Designing a minibinder against a plant NTF2 domain-containing protein

The target is an NTF2 domain-containing protein from a flowering plant (Mesangiospermae), and the sequence shown may be just one domain of it. The binder is a helical miniprotein of 66 residues. All structures and binding outcomes here are computed, not measured.

Target sequence: MASAAAATQVGTYFLRNYYNLLQQNPDVVHQFYSEASTMVRVDDLNGTNTTANSMMDIHSLIMSLNFTQIEIKTANFANSWGDGVLVMVSGLVQTKEYNNQRKFIQMFFLAPQEKGYFVLNDYFHFVDQEQVQPAQVRAQEAFETNMASNTVQTSKIYHPK

Starting design: PDVSKMSVDELEAYFKEAIASGLSVEEVREVYEAVDAELEKRAGDAEARLAAQLLDILYRGWLAKQ

The binder meets the target mainly through helix 3. Its L50 rests against target V10, Y13 and Y117, L54 against Y13 and N17, I57 against V28, Q31 and F32, and L58 against L21. Binder A52 and Q53 lie against K115 in a target loop, and Q53 also hydrogen bonds to the backbone of target Y117. Further along, binder R60 hydrogen bonds to Q31, while K65 hydrogen bonds to target N25 and forms a salt bridge with D27. From the other binder helices, E12 hydrogen bonds to Y13 and D36 forms a salt bridge with K115.

Each design makes one replacement in the best binder so far, called the reference, and is compared with it.

How does D56->Q affect the binder compared with the starting design?

Prediction: It probably outperforms the start. Position 56, on helix 3, only grazes target K115 as either aspartate or glutamine. The replacement removes a negative charge at the edge of the interface, but the contacts do not explain the gain. Q56 is carried forward in the new reference.

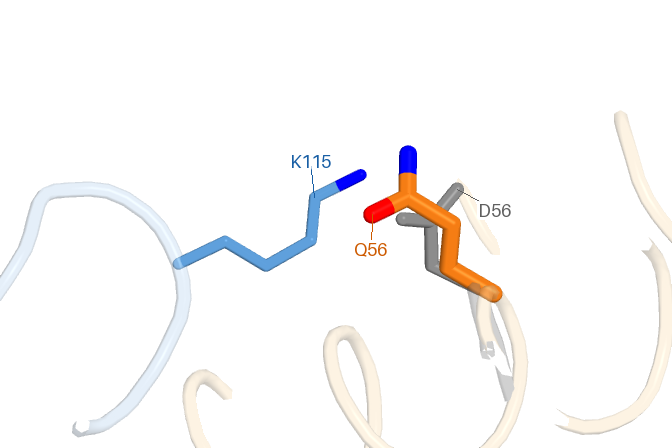
D56->Q beside target K115, with the old side chain in gray, the new one in orange and the target in blue. Throughout, dashed lines are the polar contacts of just the one model drawn; the description keeps to bonds found in a majority of the models.

Is A52->E expected to increase the binder's affinity for the target?

Prediction: No; a large decrease is expected. The glutamate keeps alanine's contact with target K115 and adds a salt bridge to it. However, binder D36 loses its own bridge to that lysine, and Q53 no longer lies against it. The new charge seems to compete for a partner that is already well engaged. A52 stays.

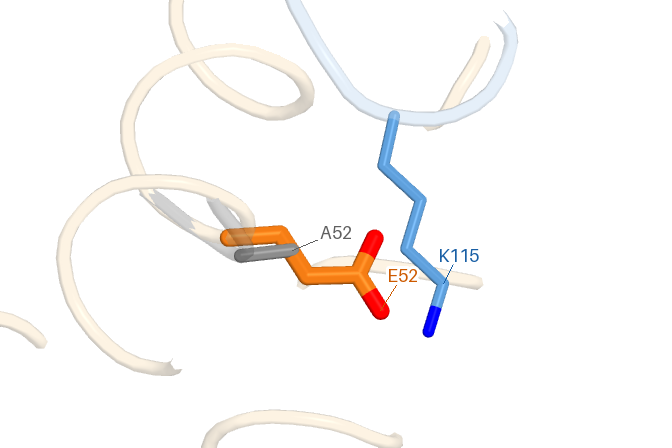
A52->E with target K115.

What is the expected affinity change for D36->L?

Prediction: A large decrease. The aspartate on helix 2 pairs with target K115, whereas leucine has no charge and finds no lasting contact. Binder E40 takes over the salt bridge and binder K16 gains a hydrogen bond to target N17, but A52 and Q53 lose packing against the K115 loop. This suggests that it matters where the lysine's partner sits. D36 is kept.

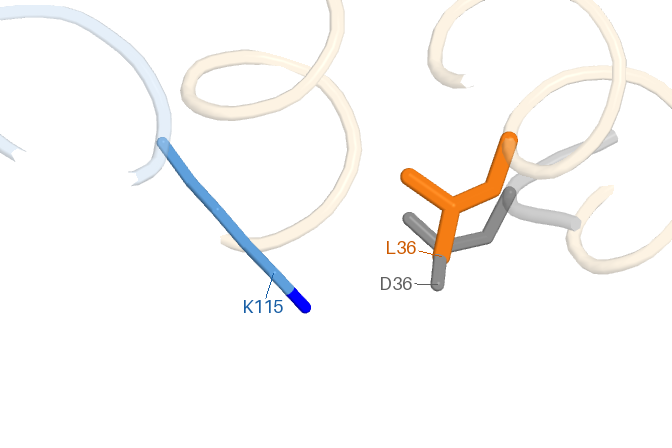
D36->L with target K115.

Should we worry that E12->L might harm binding?

Prediction: Yes, binding is predicted to worsen greatly. The glutamate on helix 1 hydrogen bonds to target Y13. A leucine side chain cannot bond to the tyrosine hydroxyl and hardly reaches the residue, so a polar contact is apparently given up for little in return. Binder Q53 also loses contact with target G116. The reference keeps E12.

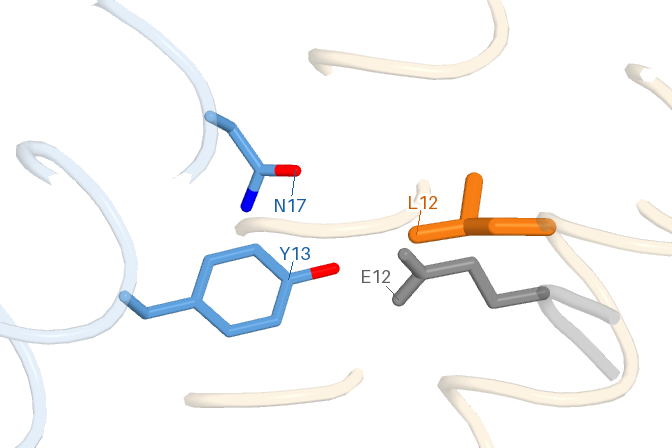
E12->L with target Y13 and N17.

Does A52->Q render the binder less effective at binding the target?

Prediction: Yes, less effective. Glutamine lies against target K115 as alanine does, but neighbouring binder Q53 loses its packing with K115 and G116. Both glutamine and glutamate disturb Q53, so side-chain length is probably part of the problem, with the charge adding to it. Alanine remains.

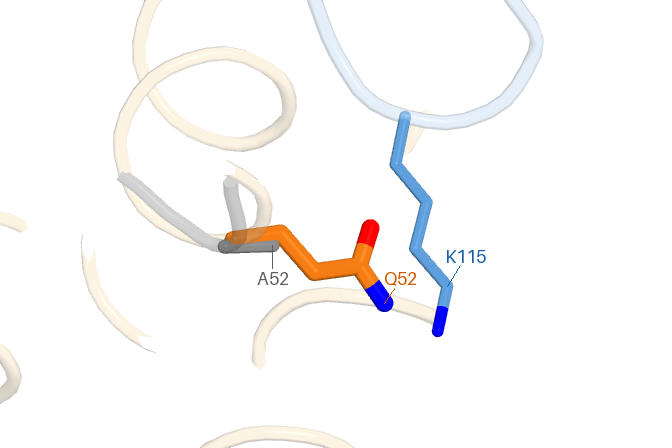
A52->Q with target K115.

Does K65->L make the binder bind the target better?

Prediction: No, it is expected to bind worse. Near the end of helix 3, the lysine hydrogen bonds to target N25, while leucine makes no stable contact. A long, positively charged side chain plausibly suits this polar patch, which includes the acidic target D27. K65 is retained.

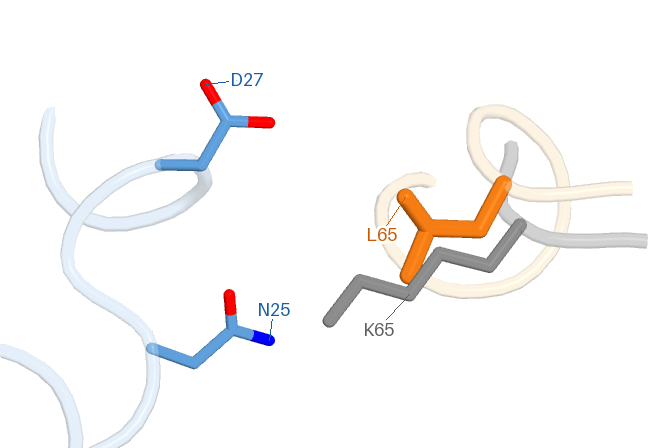
K65->L with target N25 and D27.

How does the L54->F design compare with the reference?

Prediction: It probably underperforms the reference. In the middle of helix 3, phenylalanine keeps leucine's contacts with target Y13 and N17 and reaches L21 as well. Touching more of the target need not mean fitting it better, and the rigid ring may sit less comfortably here. L54 stays.

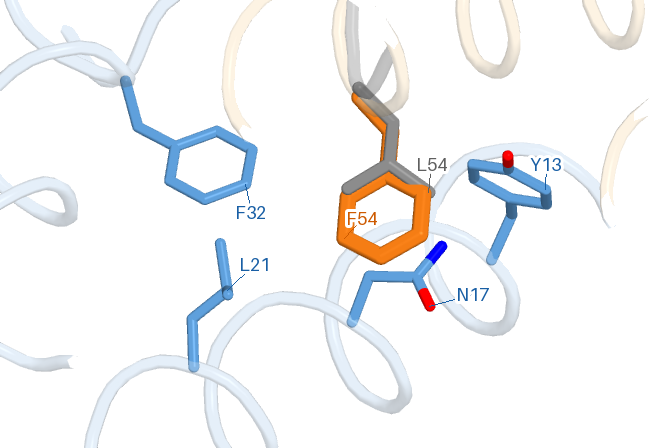
L54->F among target Y13, N17, L21 and F32.

Is R49->M expected to increase affinity?

Prediction: No; little or no change is expected. The arginine on helix 3 only brushes target E114, K115, G116 and Y117. Methionine settles against G116, and the backbone of binder A51 gains a hydrogen bond to target Y13, yet these bring no clear benefit. The reference keeps R49.

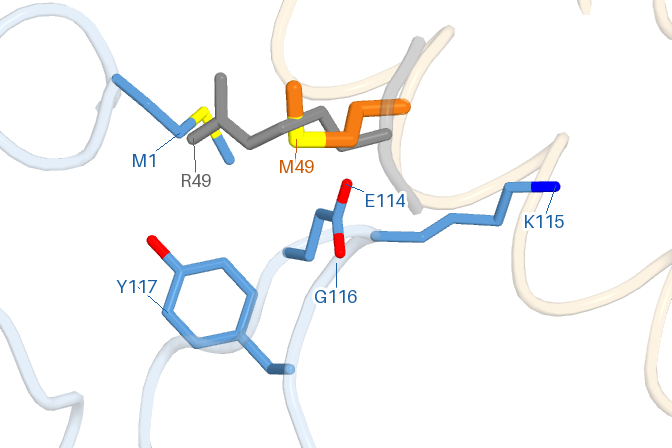
R49->M beside target E114, K115, G116 and Y117.

What affinity change is expected for L50->M?

Prediction: An increase. Leucine at this helix 3 position contacts target V10, Y13 and Y117. Methionine holds on to these and also reaches F14. Its longer, unbranched and flexible side chain probably slips further into this largely aromatic pocket. The design, carrying both Q56 and M50, becomes the reference.

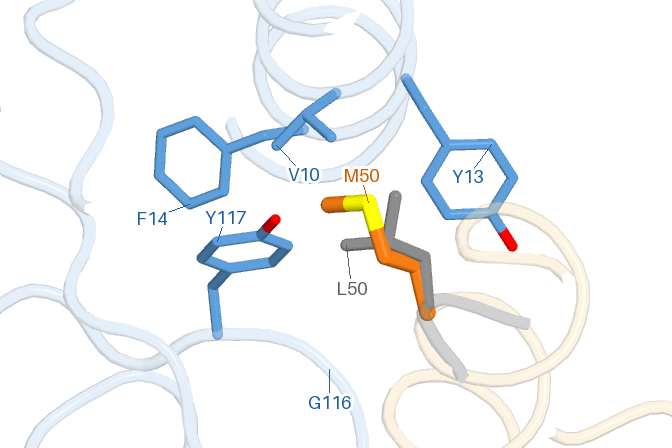
L50->M among target V10, Y13, F14 and Y117.

Is there reason to fear that G61->H will damage binding?

Prediction: Yes, binding is predicted to worsen. The glycine, late in helix 3, scarcely meets target V28 and Q31. Histidine lies against D27 and V28 and hydrogen bonds to D27. These added contacts look favourable and do not account for the decline. G61 is kept.

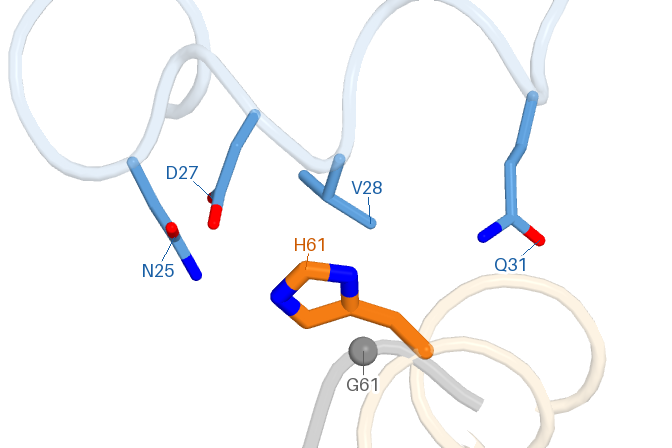
G61->H with target N25, D27, V28 and Q31.

Does G61->A leave the binder less effective?

Prediction: Yes, it is modelled as less effective. The added methyl group rests on target V28, and binder E47 gains a hydrogen bond to target Q9, but binder K65 loses its salt bridge with D27. Alanine usually favours a helix more than glycine does. Since both it and histidine fare worse, the helix may need to approach the target closely here. Glycine stays.

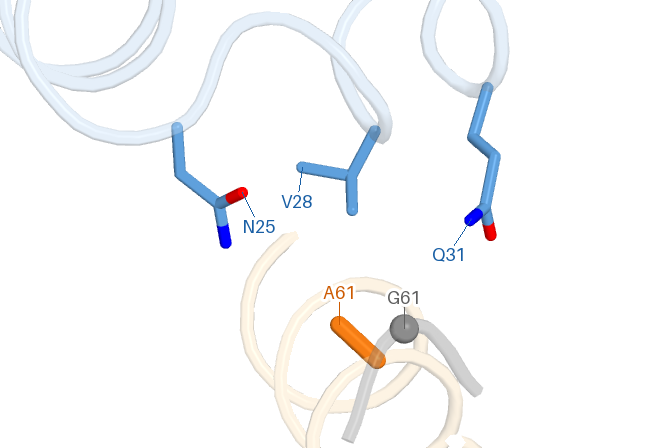
G61->A with target N25, V28 and Q31.

Does I57->V improve binding to the target?

Prediction: No, it is expected to bind far worse. On helix 3, valine touches target V28, Q31 and F32 just as isoleucine does. Elsewhere, target Y13 gains contact with binder L54 and loses it with E47. Valine is one carbon smaller, so the likely cause is a less completely filled hydrophobic site. I57 is retained.

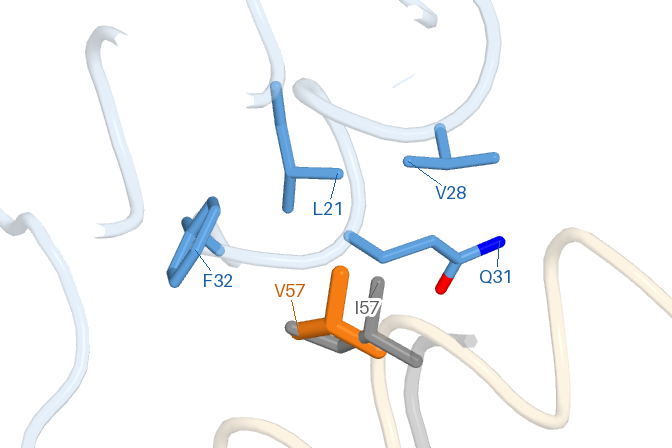
I57->V among target L21, V28, Q31 and F32.

How does I57->E affect the binder relative to the reference?

Prediction: It probably underperforms the reference by a wide margin. This design cannot be placed reliably on the target, so its contacts are uncertain. Bringing a charge to where isoleucine meets the nonpolar target V28 and F32 would presumably be costly, because the carboxylate must shed water. The reference is unchanged.

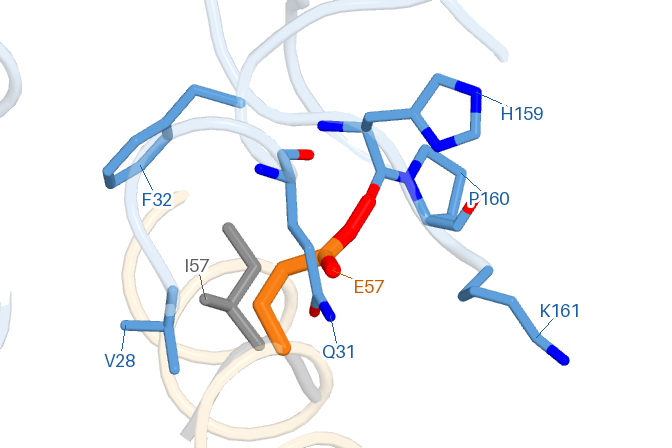
I57->E with target V28, Q31 and F32.

Is D36->L expected to increase affinity when the binder also carries M50?

Prediction: No; a large decrease is again expected. The salt bridge to target K115 disappears, leucine makes no lasting contact, and binder Q53 comes away from the lysine. Binder E12 gains a salt bridge to target R16, and A51 and L54 gain contact with Y13, but these do not compensate. D36 appears to help hold the K115 loop in either background, and it stays.

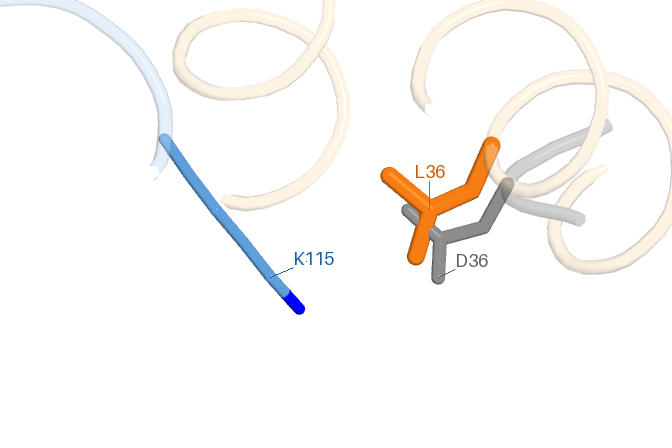
D36->L beside target K115.

What is the expected affinity change for L54->Q?

Prediction: A large decrease. In this reference the leucine lies against target N17. Glutamine keeps that contact and adds a hydrogen bond to Y13, which may not repay the cost of partly burying a polar amide. Taken with the phenylalanine design, this points to a preference for a medium-sized aliphatic side chain. L54 remains.

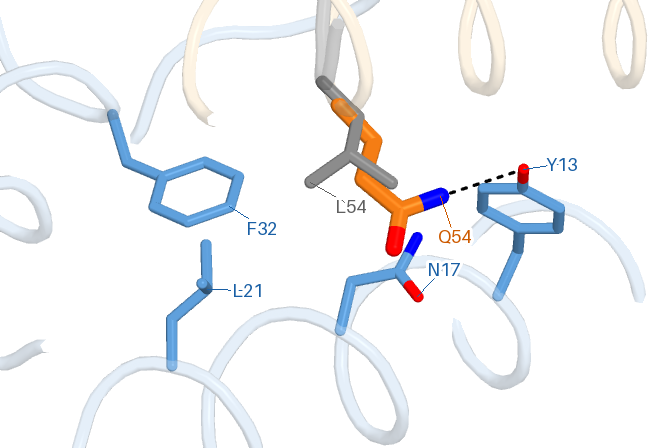
L54->Q among target Y13, N17, L21 and F32.

Should we be concerned that M50->F might weaken binding?

Prediction: Yes, binding is predicted to worsen sharply. Phenylalanine keeps methionine's contacts with target V10, Y13, F14 and Y117 and extends to F32. As methionine beats both leucine and phenylalanine, the pocket seems to reward slender, flexible reach over bulk. M50 is kept.

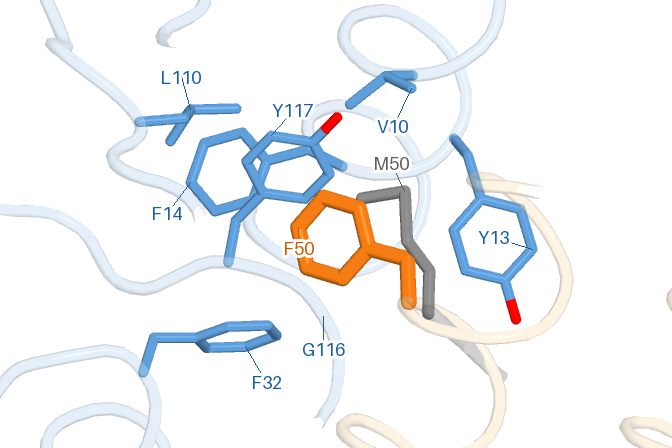
M50->F among target V10, Y13, F14, F32 and Y117.

The best design overall carries D56->Q and L50->M. It is predicted to bind far better than the start, and its interface is modelled with confidence.

Final design: PDVSKMSVDELEAYFKEAIASGLSVEEVREVYEAVDAELEKRAGDAEARMAAQLLQILYRGWLAKQ

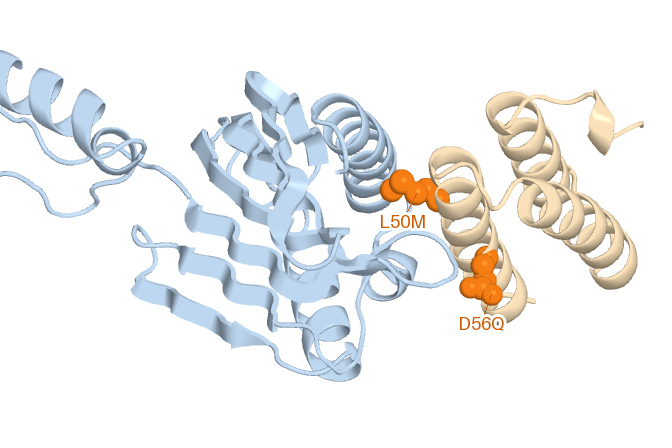
The whole final complex, with the target in pale blue, the binder in pale orange and the Q56 and M50 side chains as orange spheres.

Against this target, the predictions favour a helix 3 with closely sized nonpolar side chains: methionine at 50 for the pocket of target V10, Y13, F14 and Y117, leucine at 54 beside N17, and isoleucine at 57 against V28, Q31 and F32. Binder Q53 on the Y117 backbone and L58 on L21 also belong to the interface, though no replacement tests them.

Around that core, they favour polar partners: binder E12 for target Y13, D36 for K115, and K65 for N25 and D27. They prefer alanine at 52, glycine at 61 and glutamine over aspartate at 56, while 49 accepts arginine or methionine. They argue against phenylalanine at 50 or 54, glutamine at 54, a smaller or acidic residue at 57, larger residues at 52 or 61, and leucine in place of the polar partners. An added contact is not enough to raise predicted affinity, particularly when it displaces an existing one.